# A minibinder at the surface of a bacterial RES domain

## The starting complex

The starting design is a 63-residue helical minibinder that lies against a bacterial RES domain-containing protein and reaches further across it with a C-terminal tail. Every structure and outcome described here comes from a model's prediction, and none from an experiment.

Target sequence: MTAVWRIEKEKYAREAFSGDGAFFFGGRWNQAGTRIIYASQTLALAALEKFVHLQADCGAMRFVCFKIKIPAGVKIKTLESASLPAGWRKSPATDATKDLGTRWAQKMESALLRVPSVIIPPEFDYLINPRHPDYRLLKIGKPADFSFDPRMWTR

Starting binder sequence: MSRRFKRALAEASDLTPEQKEIFRKLFENLSPEQLLEQFRKDPELGRLFRAIFGDPYDGDGQQ

Predicted starting complex, target first:
């Protein structure tokens, strides 16, 4: 059984699976207007993905992590780096990857899309489509306390 | 209105009282889809929305 991970500020734990961030602001792999929940292959990758976007004043912030278990019968579509459009790693993200994830979600192709991580390319991030019928089969764990090592904040 | 929007609105020192009331009314009266349409029609309001209300998501989706 595959597991993937999502980290959120403790104060927003109840909204961690709303997909609102992707909906209102878009993401690398979706245009605004499409609900996607982003997760990572490992807790370490989820931590790195979260940390690189945190503001400097988050050192006292409390976080939680969610383990998301994916039953064997749930389809995961994979996008391999070799098949991706040129510039898929650019910052800021371009429409090329935004349109790919948007079309995947709109077509309801699978509950999850596995994509290469821009930060750690040999590893994968996961898009979760909360509107896909198989979303309800995912086993979302209770929030567990998570902390970044204090040395990560003192530079 | 989501907890993130509620907190962000309460904490927004960069918004005037009039701007806060505008966003409060939008969040109370419009669905998420209607909000996006409003921000498309009024790009300056949309830019302000992203600047103030995007921060609580900490780049979620930018993986």
């Amino acid at each position: 059984m595959t597991a993937v991970w999502r980290i959120e500020k403790e104060k927003y734990a109840r909204e961690a699976f709303s997909g609102d961030g992707a909906f209102f602001f878009g993401g690398r792999w979706n245009q605004a207007g499409t609900r996607i929940i982003y997760a990572s292959q490992t807790l370490a990758l989820a931590a790195l993905e979260k940390f690189v976007h945190l503001q400097a004043d988050c050192g006292a912030m409390r976080f939680v992590c969610f383990k998301i278990k994916i039953p064997a019968g749930v389809k995961i579509k994979t996008l391999e780096s070799a098949s991706l459009p040129a510039g898929w790693r650019k910052s800021p993200a371009t429409d090329a990857t935004k349109d790919l994830g948007t079309r995947w979600a709109q077509k309801m192709e699978s509950a999850l899309l596995r994509v290469p991580s821009v930060i750690i390319p040999p590893e994968f991030d996961y898009l979760i489509n909360p509107r896909h019928p198989d979303y309800r089969l995912l086993k979302i764990g209770k929030p567990a306390d998570f902390s970044f090592d204090p040395r990560m904040w003192t530079r | 209105m989501s907890r993130r929007f509620k907190r962000a609105l309460a904490e927004a020192s960069d918004l005037t009282p009039e701007q806060k009331e505008i966003f409060r009314k939008l969040f109370e009266n419009l669905s998420p889809e209607q909000l996006l349409e409003q921000f498309r029609k009024d790009p300056e309001l949309g830019r302000l929305f992203r600047a103030i209300f995007g921060d609580p998501y900490d780049g979620d989706g930018q993986q």

Binder helix 1 meets a largely charged surface formed by target Glu8, Lys11, Tyr12 and Glu15. Helices 3 and 4 cover an aromatic patch, target Phe23, Phe24 and Phe25. The tail passes target Arg6 and Lys50 and ends near Arg28 and Tyr38. Each round introduces one or more mutations into the best binder so far, the current lead.

## The aromatic patch and its surroundings

Round 1 combines Phe5→Ile and Asp60→Glu. Phe5 rests on target Phe24, and Asp60 forms a salt bridge with target Arg6. The predicted effect is to weaken binding greatly, and the starting design remains the lead. Ile5 hardly reaches Phe24, while Glu60 keeps the salt bridge but comes close to the like charge of target Glu8. Lost aromatic packing and added repulsion could each contribute.

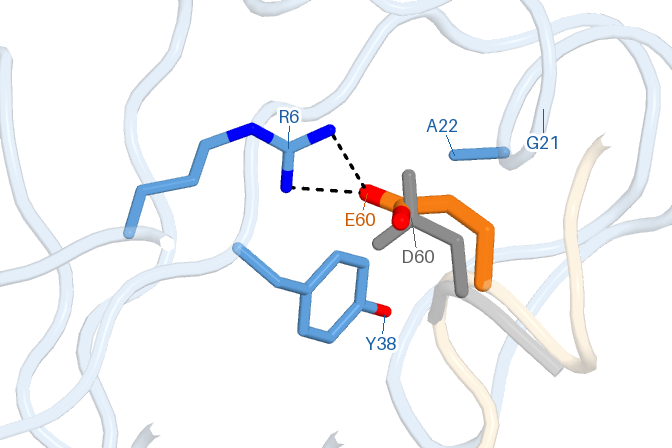
Asp60→Glu near target Arg6, Gly21, Ala22 and Tyr38, with the old side chain in gray, the new one in orange and target residues in blue. Dashes in these pictures mark polar contacts in a single prediction; the text follows the consensus of the predictions, so the two can differ.

Round 2 tries Pro32→Met and Gly61→Met. Pro32 lies against target Phe23 and Phe24, and Gly61 makes a backbone hydrogen bond with target Arg28. This variant may well bind far less tightly than the current lead, and it is set aside. The model cannot place it with confidence, so its contacts offer no explanation. A long side chain may simply not fit at one or both sites.

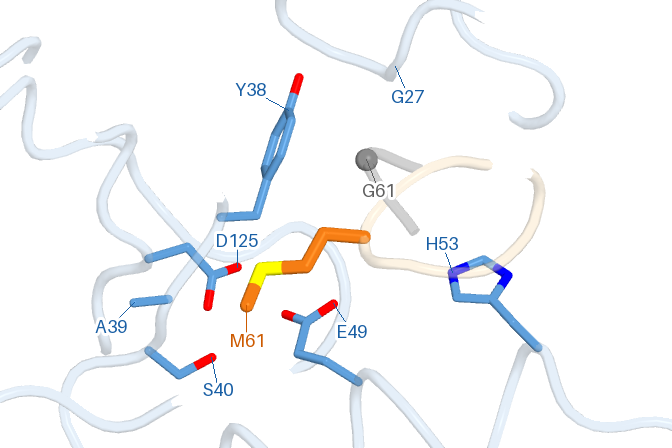
Gly61→Met among target Tyr38, Ala39, Ser40, Glu49, His53 and Asp125.

Round 3 makes a single mutation, Phe53→Val, at a residue that only grazes target Phe25. On this prediction, it would make binding weaker, and Phe53 stays. Val53 does pack against Phe25, but binder Arg3 loses its hold on target Glu15. One possibility is that a short, β-branched side chain, which helices accommodate poorly, disturbs the seating of the binder.

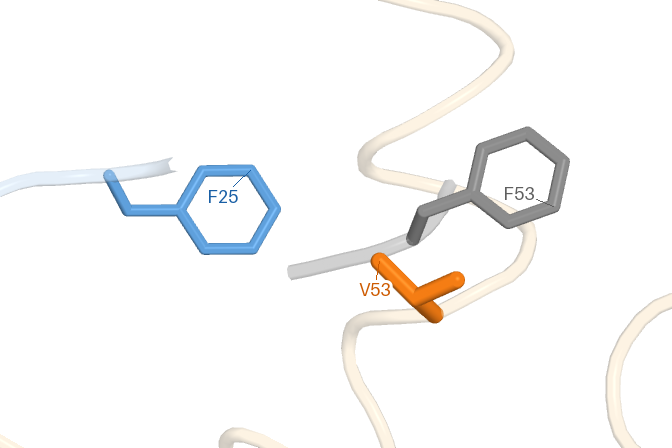
Phe53→Val beside target Phe25.

Round 4 brings together Pro32→Ser, Phe49→Tyr and Phe53→Thr. All three original residues face the aromatic patch, with Phe49 spanning target Phe24 and Phe25. Predicted binding deteriorates, and the set is dropped. The binder shifts: Ser32 adds a hydrogen bond to target Arg35 and the Thr53 backbone bonds to target Tyr12, but neither Tyr49 nor binder Phe5 now packs on Phe24. Uncovering that ring may outweigh the polar gains, though no single mutation can be blamed.

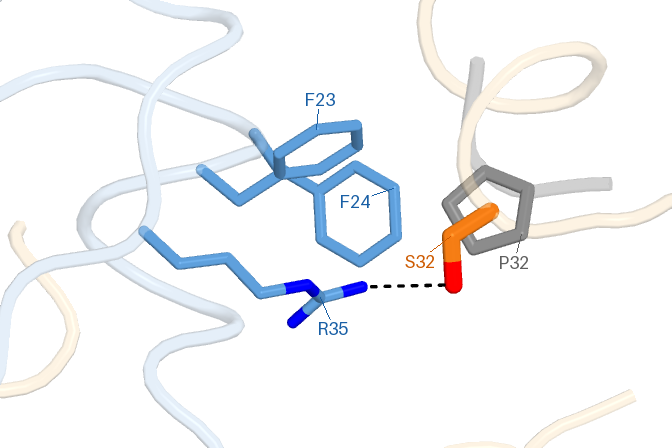
Pro32→Ser with target Phe23, Phe24 and Arg35.

## The tail and helix 1

Round 5 introduces Asp58→Ala, Gly61→Ala and Gln62→Phe. Asp58 pairs with target Lys9 and Lys50 but sits near Glu8. Gly61 bonds to the backbone of target Arg28, and Gln62 bonds to target Gly26 and touches His53. Between the current lead and this variant, the better predicted binder is the variant, and all three mutations are carried forward.

The tail now sits differently. Phe62 takes over the backbone bond to Arg28 and packs against target Tyr38, Ala39, Glu49 and Asp125. Ala61 contacts target Ala22 and Tyr38, and the Ala58 backbone bonds to Lys50. Closer packing and relief of the repulsion from Glu8 are plausible causes, although their shares are unknown.

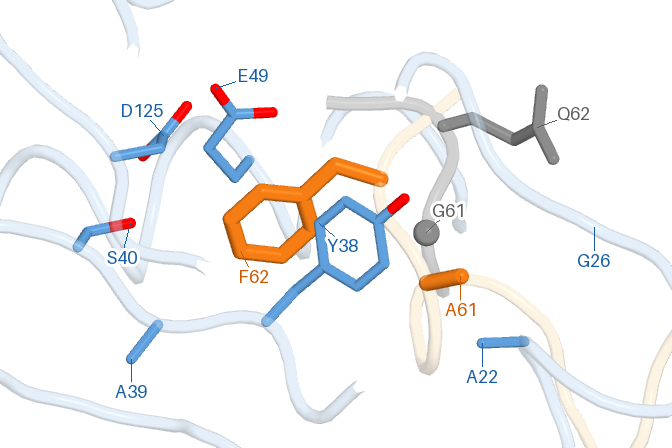
Gln62→Phe and Gly61→Ala among target Ala22, Gly26, Tyr38, Ala39, Glu49 and Asp125.

Round 6 tests Arg4→Trp, Phe49→Trp and Tyr57→Met. Arg4 forms salt bridges with target Glu8 and Glu15, Phe49 lies on the aromatic patch, and Tyr57 covers target Asp20, Gly21 and Phe25. The upshot is that this variant is expected to bind worse, so the lead is unchanged. Trp49 and Met57 keep their predecessors' partners, whereas Trp4 lies on target Tyr12 and Glu15 with no charge to offer. The missing salt bridges are the most visible cost.

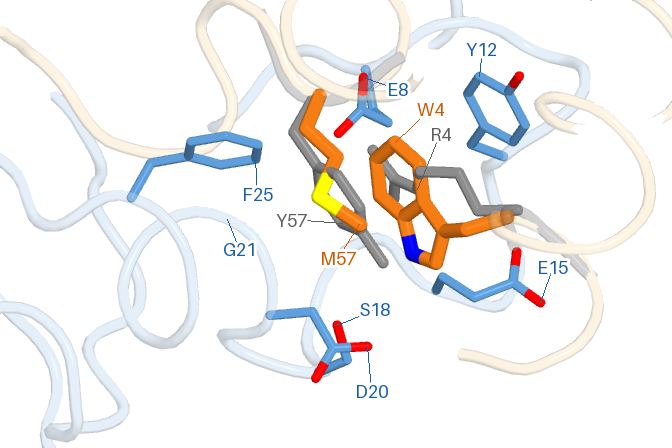
Arg4→Trp and Tyr57→Met with target Glu8, Tyr12, Glu15, Asp20, Gly21 and Phe25.

Round 7 pairs Ser2→Asn with Phe62→Gln. Ser2 brushes target Glu15, and Phe62 occupies the site beside target Tyr38. The pair is predicted to weaken binding and is not kept. Gln62 preserves most of the packing and adds hydrogen bonds to target Ser40 and Asp125. Asn2 bonds to target Asp20, while binder Arg3 and Arg4 lose bonds to Glu15, so the cost may lie in helix 1.

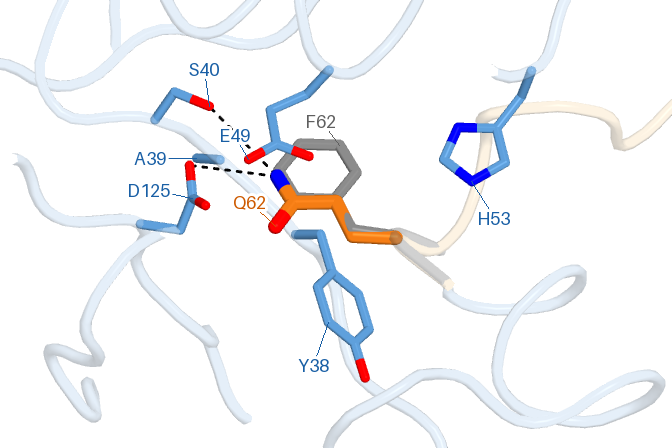
Phe62→Gln among target Tyr38, Ala39, Ser40, Glu49 and Asp125.

Round 8 tries Arg7→Met and Asp60→Thr. Arg7 leans on target Lys11, while Asp60 engages target Arg6 and Gly21 close to Glu8. In the model, this variant may well bind about as tightly as the current lead, which stays in place. Met7 packs on target Lys11 and Tyr12, and Thr60 retains only a backbone bond to Arg6. Losing that salt bridge may be offset by escaping Glu8 or by the packing of Met7.

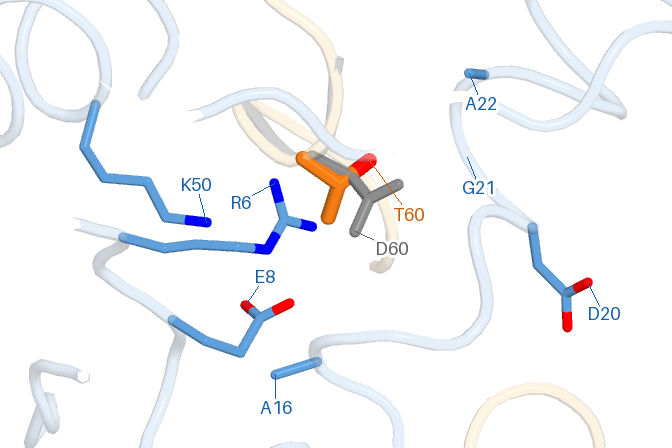
Asp60→Thr near target Arg6, Glu8, Gly21 and Lys50.

## Helix 4 and its neighbours

Round 9 makes Gly54→Ala and Pro56→Ala. Gly54 is only marginally in contact with target Phe25, and Pro56 rests on target Tyr12. On this prediction, the pair would make binding stronger, and the variant becomes the lead. Both alanines keep the same partners, and binder Glu11 gains a salt bridge to target Lys11. So small a change in contacts explains little. Alanine favors a helix more than glycine or proline does, so helix 4 may be steadier.

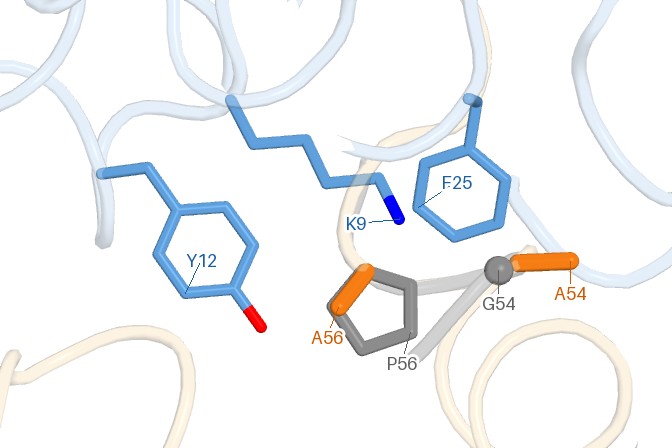
Pro56→Ala and Gly54→Ala near target Lys9, Tyr12 and Phe25.

Round 10 combines Tyr57→Phe with Phe62→Gln, replacing the rings that lie against target Gly21 and Tyr38, respectively. Computed binding remains comparable, and neither mutation is adopted. Phe57 keeps the partners of the tyrosine, and Gln62 again bonds to target Ser40 and Asp125. Position 62 seems able to trade aromatic packing for hydrogen bonds, which points tentatively to Asn2 as the liability in round 7.

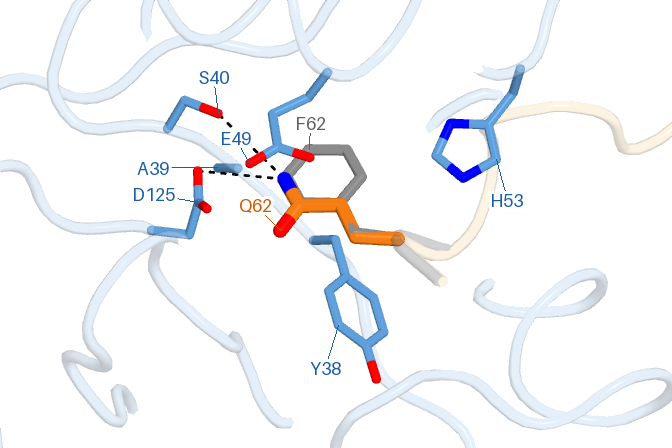
Phe62→Gln with target Tyr38, Ser40, Glu49, His53 and Asp125.

Round 11 joins Glu11→Arg to Tyr57→Phe. Glu11 pairs with target Lys11, and Tyr57 packs on target Asp20, Gly21 and Phe25. Of the lead and the variant, neither is predicted to be the better binder, so the lead stands. Arg11 finds no stable partner, and Phe57 packs as the tyrosine does. Both the Lys11 salt bridge and the tyrosine hydroxyl appear dispensable.

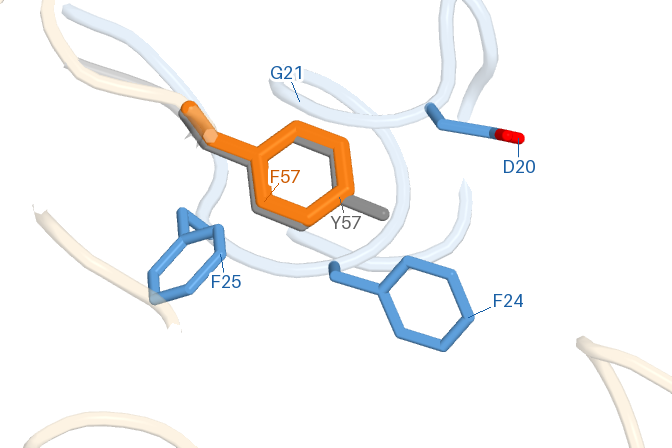
Tyr57→Phe against target Asp20, Gly21, Phe24 and Phe25.

Round 12 introduces Arg4→Gln, Leu36→Phe and Ala56→Gly. Arg4 bridges target Glu8 and Glu15, Leu36 touches target Phe23, and Ala56 touches target Tyr12. Here the variant is expected to bind much worse, and it is discarded. Phe36 spreads onto target Phe24, Ala32 and Gly33, but Gln4 forms no salt bridges, Gly56 nearly loses Tyr12, and binder Ala58 lets go of target Lys50. The lost charge echoes round 6, and glycine may also loosen helix 4.

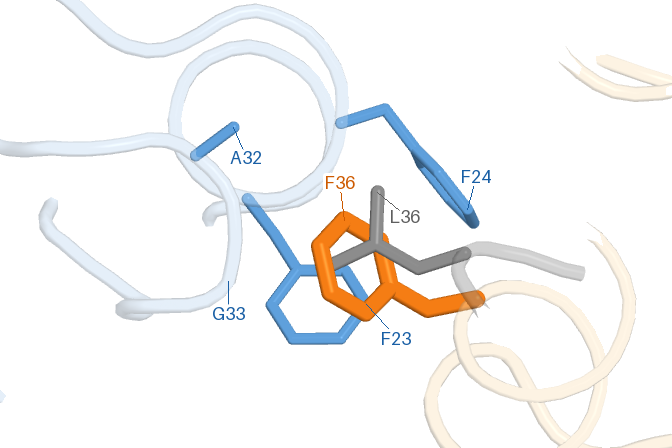
Leu36→Phe beside target Phe23, Phe24, Ala32 and Gly33.

## Helix 1 and the rim of the aromatic patch

Round 13 tests Arg7→Ile and Pro32→Ser. Arg7 lies along target Lys11 and Tyr12 and bonds to the Lys11 backbone, while Pro32 contacts target Phe23 and Phe24. These mutations are predicted to strengthen binding, and both enter the lead. Ile7 keeps the packing without placing a positive charge beside Lys11. Ser32 stays on the rings and bonds to target Arg35. Either could help, although neither an uncharged residue 7 in round 8 nor Ser32 in round 4 brings a gain alongside other mutations.

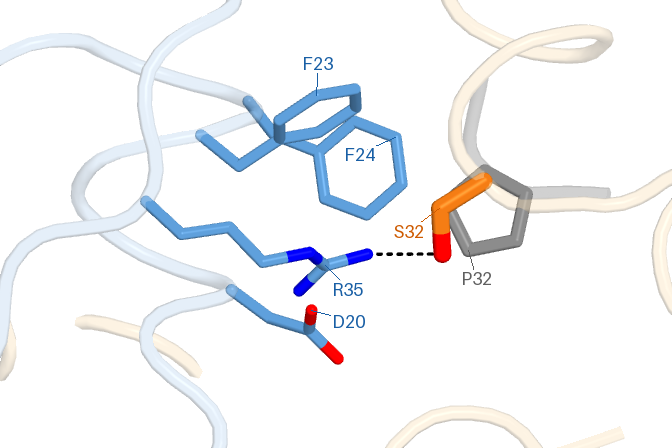
Pro32→Ser near target Asp20, Phe23, Phe24 and Arg35.

Round 14 tries Ile7→Leu and Gln63→Thr. Ile7 packs on target Lys11 and Tyr12, and Gln63 bonds to target Gly26, Arg28 and His53. The prediction is that this variant may well bind as tightly as the current lead, which is retained. Leu7 has the same partners as the isoleucine. Thr63 exchanges the Gly26 bond for another to His53 and keeps its backbone bonds, which probably matter more than the side chain.

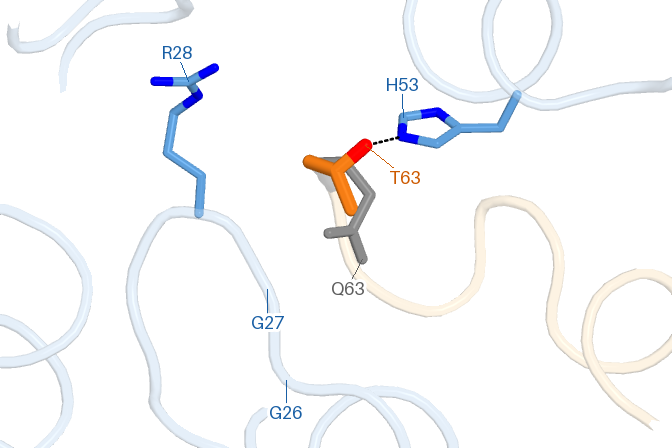
Gln63→Thr with target Gly26, Gly27, Arg28 and His53.

Round 15 makes Arg3→His and Arg4→Lys. Both arginines bond through their backbones to target Glu15; Arg3 also sits near the like charge of target Arg14, and Arg4 pairs with target Glu8. On this prediction, the mutations would make binding no different, and they are not carried forward. His3 packs on Arg14, and Lys4 preserves the Glu8 salt bridge. Read with rounds 6 and 12, this suggests that position 4 needs a positive charge, from either residue.

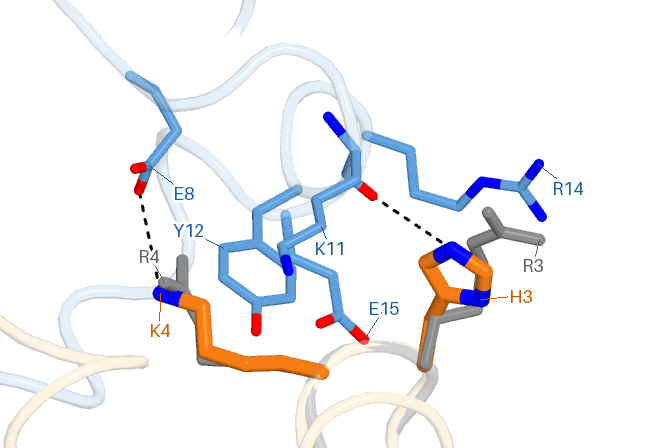
Arg4→Lys and Arg3→His near target Glu8, Lys11, Tyr12, Arg14 and Glu15.

Round 16 pairs Glu11→Leu with Gly59→Ala. Glu11 forms its salt bridge with target Lys11, and Gly59 skims target Lys50 and His53. Modelled binding stays comparable, leaving the lead unchanged. Leu11 packs on Lys11 and the Ala59 backbone bonds to Lys50, while binder Phe5 slips off target Phe24. Small gains and losses may cancel.

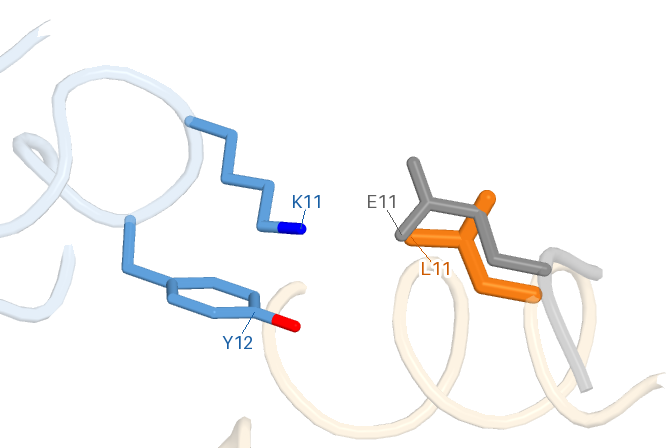
Glu11→Leu beside target Lys11 and Tyr12.

Round 17 makes the single mutation Phe53→Met, where the phenylalanine scarcely meets target Phe25. Of the two designs, the better predicted binder is the variant, which becomes the lead. Met53 packs on Phe25, binder Tyr57 reaches target Phe24, and Arg4 regains its salt bridge to target Glu15. Some contacts lapse, including those of binder Phe49 with Phe25 and Ser32 with target Arg35. Since valine also touches Phe25, contact alone cannot explain the gain. Methionine probably succeeds by being flexible, unbranched and well suited to a helix.

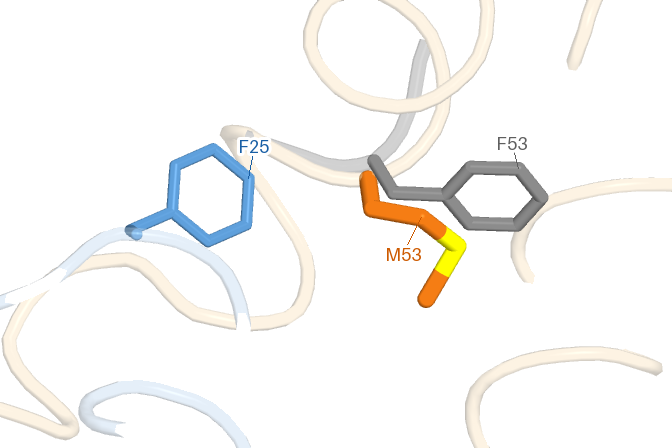
Phe53→Met against target Phe25.

## What the target asks of a binder

The best design overall is the lead from round 17, predicted to bind far better than the starting design and with a confidently modelled interface. It carries Arg7→Ile, Pro32→Ser, Phe53→Met, Gly54→Ala, Pro56→Ala, Asp58→Ala, Gly61→Ala and Gln62→Phe.

Final binder sequence: MSRRFKIALAEASDLTPEQKEIFRKLFENLSSEQLLEQFRKDPELGRLFRAIMADAYAGDAFQ

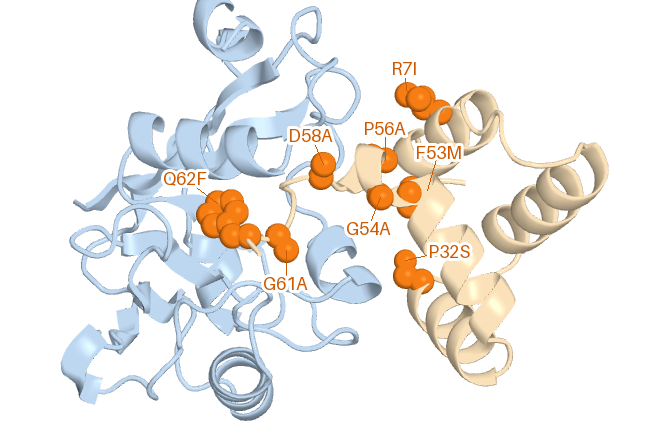
The whole final complex, with the target in pale blue, the binder in pale orange and the side chains that differ from the start as orange spheres.

The predictions favor a largely hydrophobic cover for target Phe23 to Phe25, supplied by binder Phe5, Leu35, Leu36, Phe49, Met53 and either Tyr or Phe at 57, with a small Ser32 at the rim. Only Met53 has its benefit shown in isolation. In helix 1, they favor Arg or Lys at 4 facing target Glu8, and an aliphatic residue at 7 against target Lys11 and Tyr12, while positions 3 and 11 are permissive. Alanine suits binder positions 54, 56, 58 and 61. The tail does best with its backbone bonded to target Arg6, Arg28 and Lys50, and with Phe or Gln at 62 beside target Tyr38.

The predictions argue against a β-branched residue at binder position 53. Less directly, because these mutations come in combinations, they disfavor an uncharged residue at 4, a smaller one at 5, glycine at 56, a longer acid at 60 and long side chains at 32 or 61.